The surface this minibinder covers, on a DUF222 domain-containing protein from an unclassified Arthrobacter, is made largely of loops and the helix ends beside them. It is rich in arginine, with a lysine, a histidine and a tryptophan close by. Every structure here is a model, and each effect on binding is a computational judgment of the modelled interface, never a measurement.

The target sequence: MTIDNDDANLPAQLDSHGVDDSAEVSRSWDHIGAIIVDAALQRRQNYHATVRPRVVALIEAWPDAATTSGFRRHLDTGTLSDVIDWPSPGRLAQVEDMTRVFESQGIETVAELRGALGDHASRAVLREALGAVRHVSPKTLDYIDTLSGVSTGGAVEE

The starting binder, 64 residues long: GLTEEEIERLYRSGQLADLYEDYLRRAAATDPEARRAYRRRPPLTDEEDDAEIAAFFRERYLRR

Backbone model:
């Protein structure tokens, strides 16, 4: 692909004054369900008007979905579409598939997710598994770093 | 230059969608009307989402 020079300058301008101009907005959550839903919904959506309200609604409705097993319990009720006001099955399926990856990797808490993303070997395994989920791109994987609170120091374990 | 098979792979991996997102964010950064349109984007059905990505790619990369 041939999107080199323009990409180098764009993120700083967009992050500061483009579409995400809010001082109270945080892009990290201490809630597994919130991380997964935010990652699934954020693509090509206004974060402040569309994504964040739906993620907040999830957290308020399902506080015990802060863990993978808690989120799984709620997902099995079949009510996610109603809770986050998102009827389209594609992104809901992506949420289900990412949850299965967290389950298969033994990730229960945000601290455990951060640990897995911060350890060189487990990070590679987790990102490969998540990247196999339909429509989960390298940019989505990098965004999950932000959502989980992984720092540059966490990414460099040694 | 891309084959239909290559386009499908890039679509399934989310990479075409990423290119479209980069376009939308760049437009919103420099054009107040584009910024307002981006802020007012509704949640899309899967069909609408696919159609927008396909239209963007056709317009930019498959034009004659």
């Amino acid at each position: 692909m041939t999107i080199d020079n323009d990409d180098a300058n764009l993120p700083a301008q967009l992050d500061s004054h483009g579409v995400d101009d809010s001082a109270e907005v945080s892009r990290s959550w201490d809630h597994i369900g919130a991380i997964i839903v935010d990652a699934a919904l954020q693509r090509r959506q206004n974060y402040h008007a569309t994504v964040r309200p739906r993620v907040v609604a999830l957290i308020e409705a399902w506080p015990d979905a802060a863990t993978t097993s808690g989120f799984r319990r709620h997902l099995d009720t079949g009510t996610l579409s109603d809770v986050i006001d998102w009827p389209s099955p594609g992104r809901l399926a992506q949420v289900e598939d990412m949850t299965r990856v967290f389950e298969s990797q033994g990730i229960e808490t945000v601290a455990e997710l951060r640990g897995a993303l911060g350890d060189h070997a487990s990070r590679a395994v987790l990102r490969e598994a998540l990247g196999a989920v339909r429509h989960v791109s390298p940019k989505t994987l990098d965004y999950i770093d932000t959502l989980s609170g992984v720092s540059t120091g966490g990414a460099v374990e040694e | 230059g891309l084959t239909e098979e290559e386009i499908e792979r890039l679509y399934r991996s989310g990479q075409l969608a990423d290119l479209y997102e980069d376009y939308l964010r760049r437009a919103a950064a420099t054009d107040p009307e584009a910024r307002r349109a981006y802020r007012r984007r509704p949640p899309l059905t899967d069909e609408e989402d696919d159609a927008e990505i396909a239209a963007f790619f056709r317009e930019r990369y498959l034009r004659r």

At the outset, the binder's first helix meets target H135 through Y11 and R12. Its second helix reaches target S137 and K139 with acidic side chains and lays Y20, E21 and L24 against target R44. Y38, in the third helix, touches target Q45, and the following loop runs past target W86 and S88. From the fourth helix, D49 forms salt bridges with target R44 and R91. This design is the current lead as we begin.

Our first mutant, Y38L, is predicted to leave the binder a much stronger one. The tyrosine in helix three lies against target Q45 and hydrogen bonds to its backbone, whereas the leucine only grazes target N46. The binder resettles: its P43 now rests on target T50 and its L44 backbone bonds to target Q45, while its I53 eases away from target R44. The smaller side chain may let the neighboring loop seat better. Y38L is carried forward.

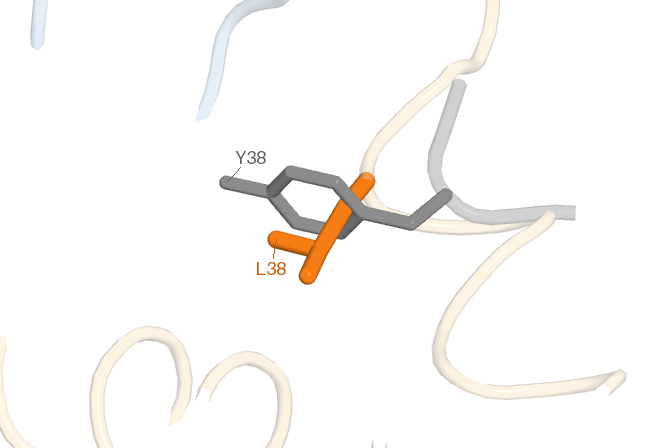
Y38L with the old binder laid onto the new pose, the old side chain in gray and the new in orange; target residues, blue in these close-ups, are too distant to appear here. Only one of the repeated predictions is pictured each time, with dashes for its possible hydrogen bonds; the description keeps to bonds found in a majority of the models.

In terms of predicted binding, A17Y is a large step backward from the current lead. In helix two, the alanine sits against target R43 and R44. The tyrosine keeps those contacts and adds a hydrogen bond to target H135, but the binder moves, parting its P43 from target W86 and its E52 from target R44. In this setting, the larger ring seems to cost more elsewhere than it gains locally.

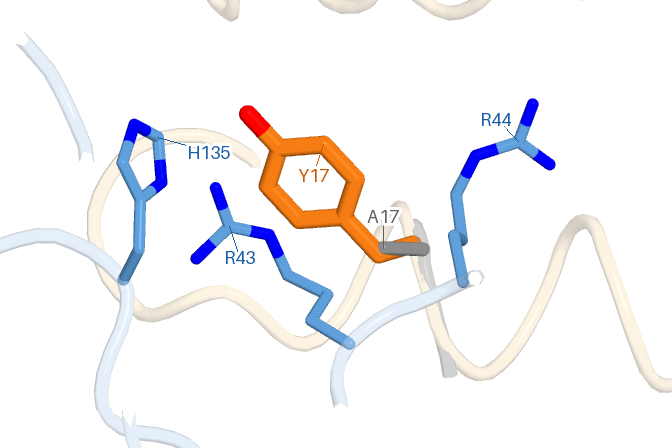
A17Y beside target R43, R44 and H135.

With E52R, the binder is expected to grip the target worse. The glutamate in helix four forms a salt bridge with target R44, and the arginine finds no lasting partner. As the binder repositions, its E21 and D50 pick up salt bridges to target R44 and R43, but packing against target H135 and T50 is lost. Reversing a charge beside an arginine is the likely problem.

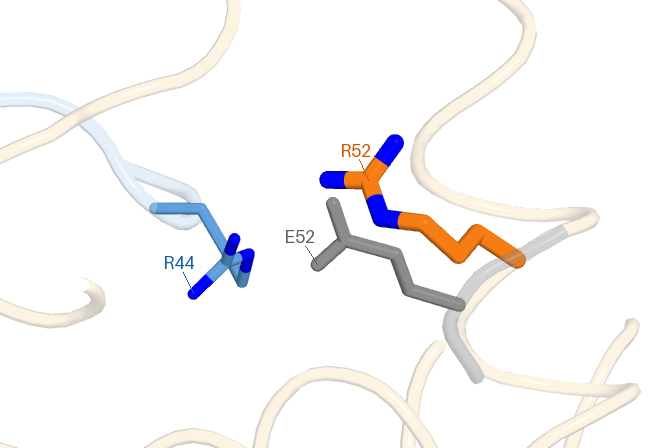
E52R and target R44, with the old binder laid onto the new pose.

In silico, R12K+A17Y+E59R should lower affinity sharply. In the current lead, binder R12 bonds backbone to backbone with target H135 and lies against the like-charged target R134. Binder A17 touches target R43 and R44, and E59, in helix four, has no regular partner. The mutant cannot be placed on the target reliably, so we have no new contacts to interpret and cannot single out a mutation.

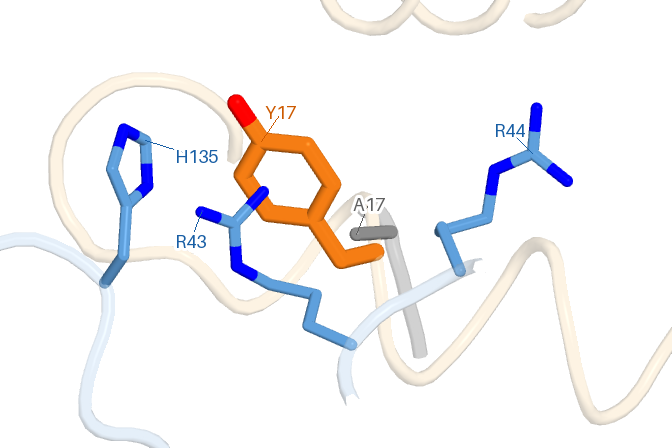
A17Y near target R43, R44 and H135, with the mutant laid onto the earlier pose.

Set against the current lead, A29E+E59R shows inferior predicted binding. Neither the loop position 29 nor the helical position 59 engages the target, before or after. Yet the binder shifts: its D46 comes against target R91, its P43 leaves target T50 and W86, and its L44 loses the bond to target Q45. The contacts do not reveal how these mutations cause that.

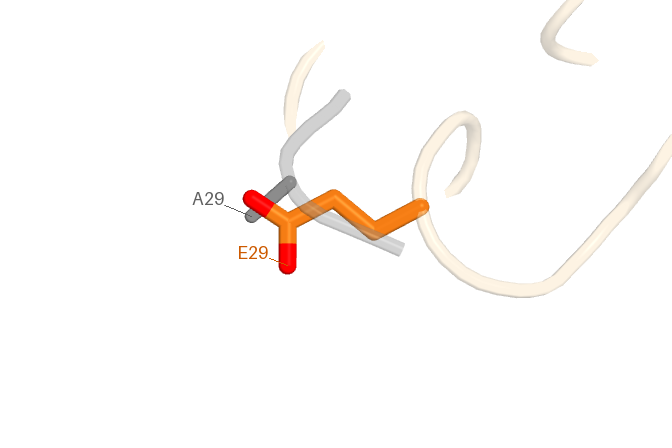
A29E, with no target residue near enough to draw.

Carrying I53T, the binder forms a modelled interaction far weaker than that of the current lead. The isoleucine in helix four only brushes target R44, yet with threonine no dependable placement emerges. So faint a contact hardly explains the loss. Perhaps the smaller, more polar residue supports the binder's own fold less well.

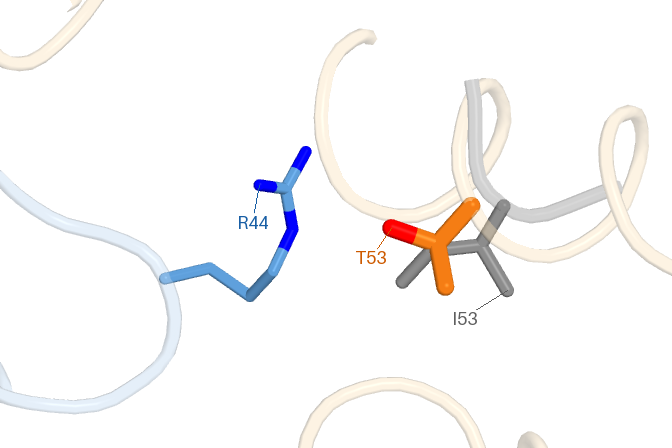
I53T and target R44, with the mutant laid onto the earlier pose.

D18V+E21Y leaves what is predicted to be a much weaker binder. In helix two, D18 hydrogen bonds to target S137 and lies against K139, while binder E21 rests on target R44. The mutant's position on the target is uncertain. Removing both acids from a positive surface is a plausible cause, though we cannot divide the blame.

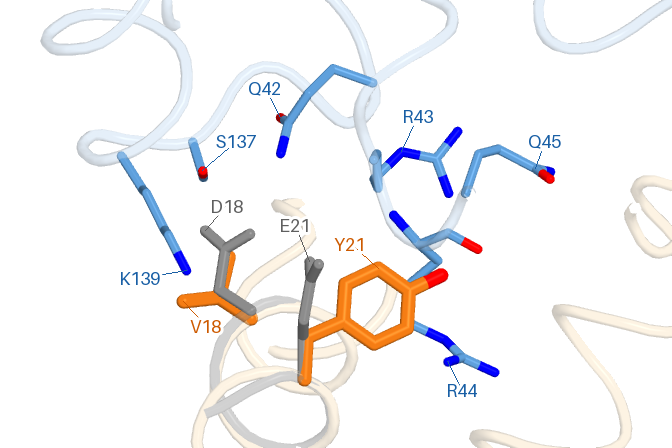
D18V+E21Y laid onto the earlier pose, near target R43, R44, Q45, S137 and K139.

For computed binding, R40Q+D49Y is a major setback. The binder's loop residue R40 bonds through its backbone to target N46, and its D49 forms salt bridges with target R43, R44 and R91. Again the model finds no convincing arrangement. A bulky, neutral tyrosine cannot replace those charge pairs, which makes D49Y the natural suspect, although it is not tested alone.

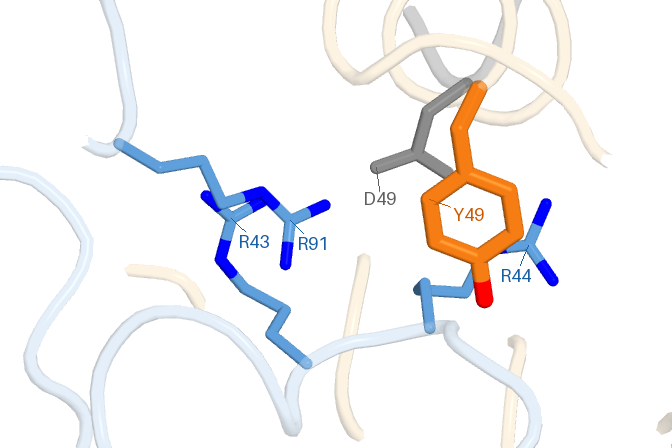
D49Y among target R43, R44 and R91, with the mutant laid onto the earlier pose.

With R12K+A17Y, the binder is predicted to grip the target better. K12 keeps the backbone bond to target H135 but no longer presses a positive charge against target R134. Y17 extends the alanine's contacts with target R43 and R44 to include H135, this time without a hydrogen bond. The binder adjusts, and its D49 gives up the salt bridge to target R91.

Since A17Y alone fares so poorly, the lysine evidently changes how the ring is accommodated, perhaps by easing repulsion nearby. We have no test of R12K alone. The earlier triple mutant differs only by E59R, so the benefit is also sensitive to a distant change. Both R12K and A17Y join the current lead.

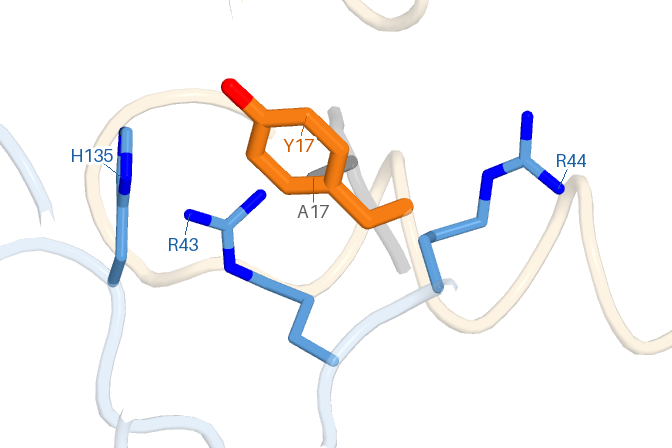
A17Y with target R43, R44 and H135.

In silico, Y11H+A37R+P42K should raise affinity. In helix one, H11 retains the tyrosine's backbone hydrogen bond to target H135 but drops its packing there. Position 37, in helix three, stays clear of the target, and the loop's K42 skims target T50 just as the proline does. These contacts do not explain the gain, and no mutation can take sole credit. All three are carried forward.

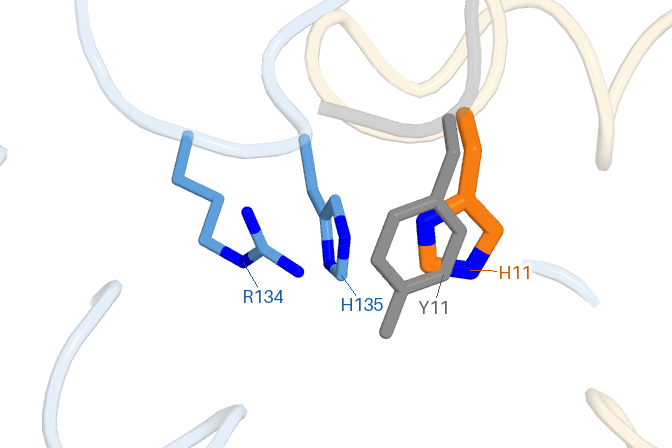
Y11H next to target R134 and H135.

When A29E is compared with this new current lead, its predicted binding is indistinguishable. Neither alanine nor glutamate at this loop position holds on to the target, so the added charge has no evident partner. The mutation is not kept.

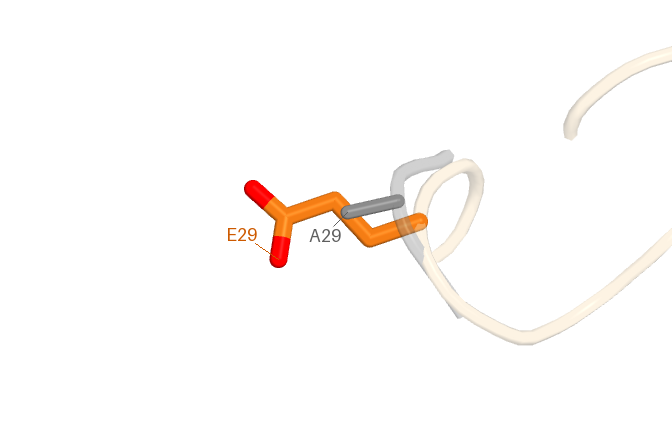
A29E, with no target residue within drawing range.

Carrying D18E+R40K, the binder makes a weaker modelled interaction than the current lead does. E18 preserves the aspartate's contacts with target S137 and K139. K40, like the arginine, sits near the positive target R44, but now lies against it and Q45, and the backbone bond to target N46 passes to binder R39. Binder E21 gains a salt bridge to target R44. Both swaps conserve charge, so side-chain length or shape may matter at one or both sites.

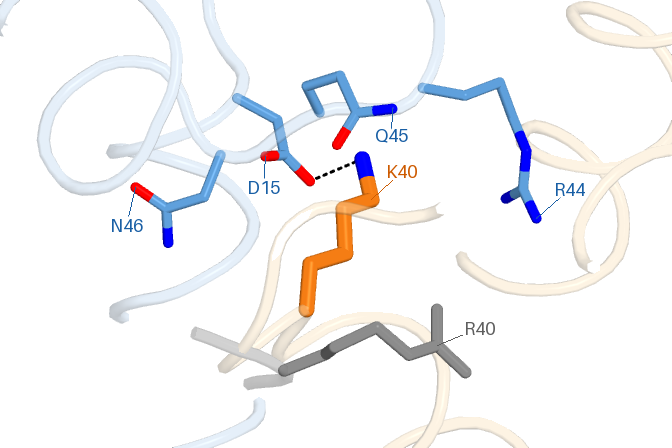
R40K with target D15, R44, Q45 and N46.

A29E+E59R, tried on the current lead, leaves an equally good binder by prediction. As before, neither position makes lasting contact with the target. The same pair is harmful in the earlier background, so its effect appears to depend on the rest of the sequence. We leave it behind.

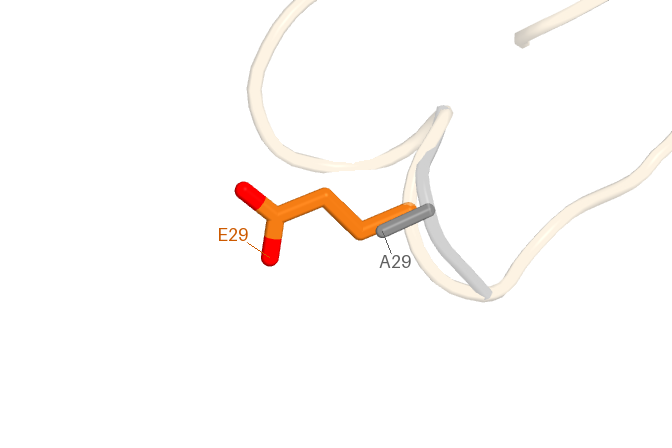
A29E with the old binder laid onto the new pose and no target residue close enough to show.

In terms of modelled binding, R26Y+E52W falls far behind the current lead. In helix two, tyrosine gives up the arginine's fleeting touch with target D4. W52 lies against target R44 but cannot form the glutamate's salt bridge. The binder moves, making new hydrogen bonds to target K139 and W86 while losing those from its backbone at H11 and R40 to target H135 and N46. Together with E52R, this suggests that position 52 needs its acid, though R26Y may contribute.

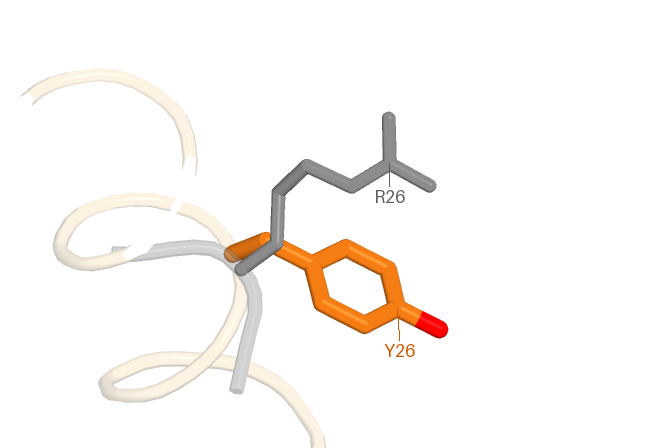
R26Y with the old binder laid onto the new pose and no target residue in range.

With E47D, the binder should grip the target about the same, according to the model. Neither acid at this helix-four position has a steady partner. The binder shifts and its D46 loses a hydrogen bond to target S88, apparently at little cost. The current lead stands.

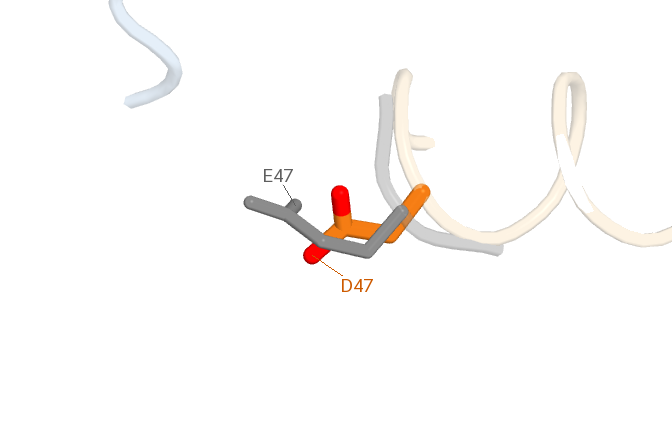
E47D, with no target residue near enough to appear.

In silico, G1P+A29E+R63A should not alter affinity. These positions, at the binder's N terminus, in a loop and near the end of helix four, stay off the target in both designs, which fits the unchanged outcome. None is adopted.

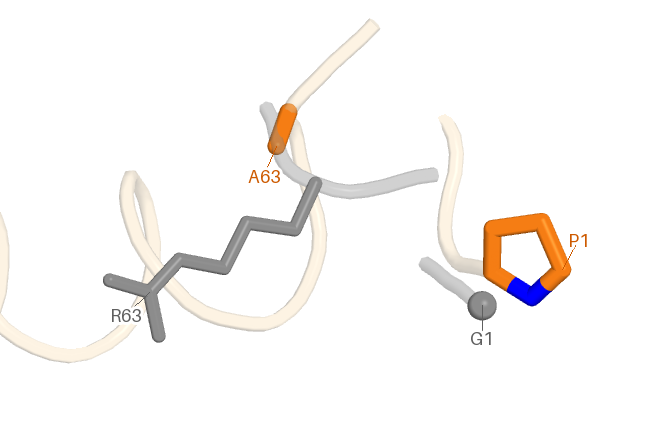
G1P and R63A with the old binder laid onto the new pose and no target residue close enough to draw.

Put beside the current lead, L24P is far inferior in computed binding. The leucine makes only glancing contact with target R44, but it sits within helix two, and the proline mutant has no trustworthy bound position. Proline lacks the backbone NH that a helix needs, so it probably distorts the segment presenting binder Y17, D18, Y20 and E21.

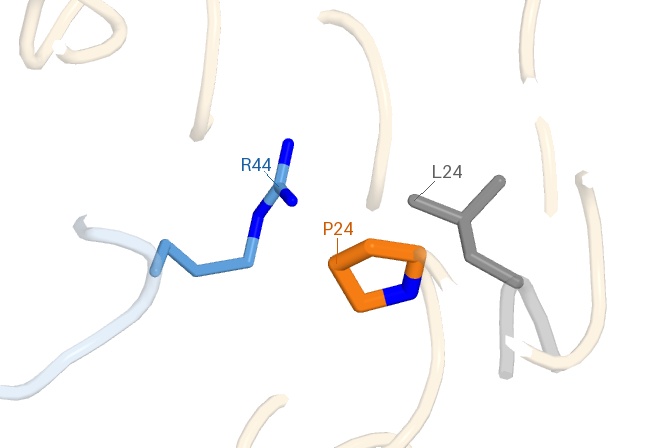
L24P and target R44, with the mutant laid onto the earlier pose.

Carrying A29E+E47D+A55S, the binder forms a predicted interaction that matches that of the current lead. None of these residues, including position 55 in helix four, engages the target before or after. Binder D46 trades its hydrogen bond to target S88 for a salt bridge with target R43, seemingly an even exchange. These mutations are not retained.

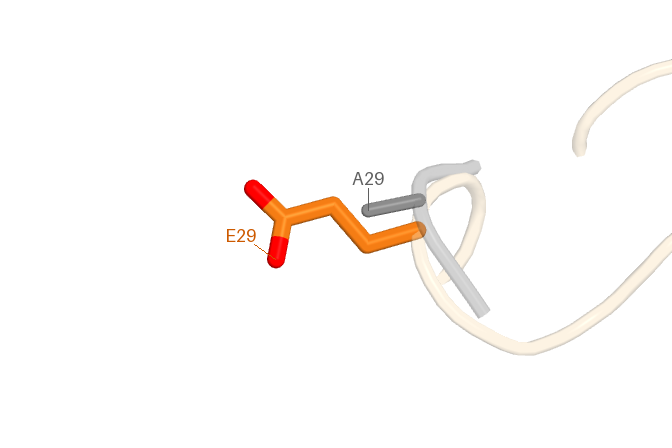
A29E, with no target residue close enough to be shown.

G14N is predicted to leave a far weaker binder. The glycine, in the turn between the first two helices, lightly touches target H135 and S137. Asparagine hydrogen bonds to the backbone of target G131, V133, H135 and V136, but the binder is displaced, and its H11, K12 and S13 lose their backbone bonds to target H135 and S137. The turn probably needs glycine's small size or flexibility to lie close to this target loop.

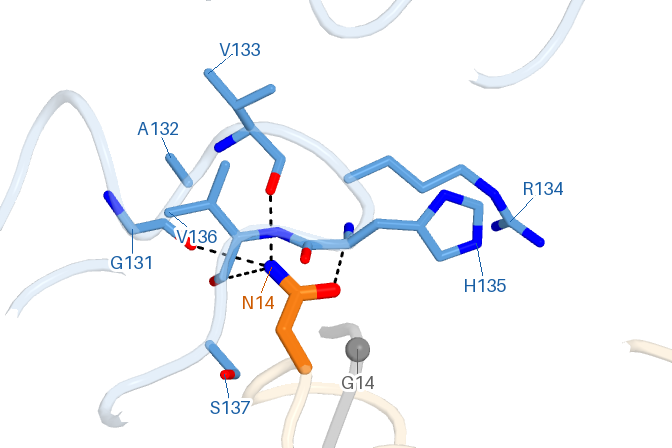
N14 and the original glycine of G14N beside target residues G131 through S137.

The best design overall is therefore Y11H+R12K+A17Y+A37R+Y38L+P42K. It has a confidently modelled interface and is predicted to bind far better than the starting design.

Its sequence: GLTEEEIERLHKSGQLYDLYEDYLRRAAATDPEARRRLRRRKPLTDEEDDAEIAAFFRERYLRR

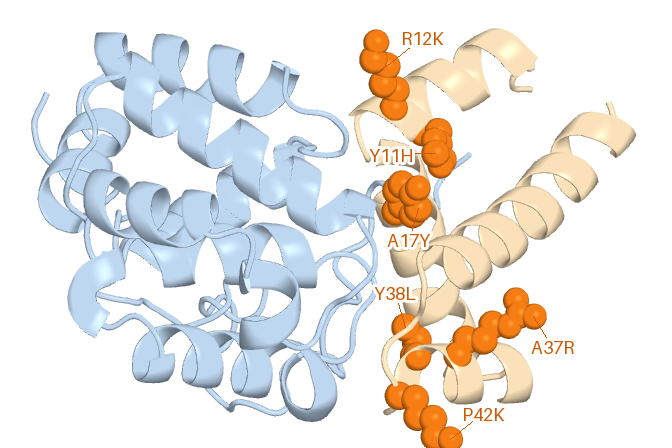
The whole final complex, with the target in pale blue, the binder in pale orange and the side chains that differ from the start as orange spheres.

What does this target want from a binder? The predictions favor one that surrounds target R44 with both packing and negative charge. Binder Y17, Y20, E21 and L44 lie against that arginine, E52 pairs with it, and D49 bridges it and target R43. Other acids meet the rest of the basic surface: binder D46 at target R91, and D18 and E21 at target K139, with D18 also bonding to S137.

They also favor close backbone contact. Binder residues 11 to 13 bond to target H135 and S137, with glycine kept at 14 and tyrosine at 17 accompanied by lysine at 12. In the binder's long loop, R40 and L44 bond to target N46 and Q45, and P43 rests on target T50 and W86, with leucine preferred over tyrosine at nearby position 38.

The changes to avoid, on these predictions, are stripping or reversing the interface acids, giving position 14 a side chain such as asparagine, putting proline into helix two, and replacing I53 with threonine. Mutations away from the interface offer little on their own, and a new contact is worth having only if the binder can make it without giving up better ones.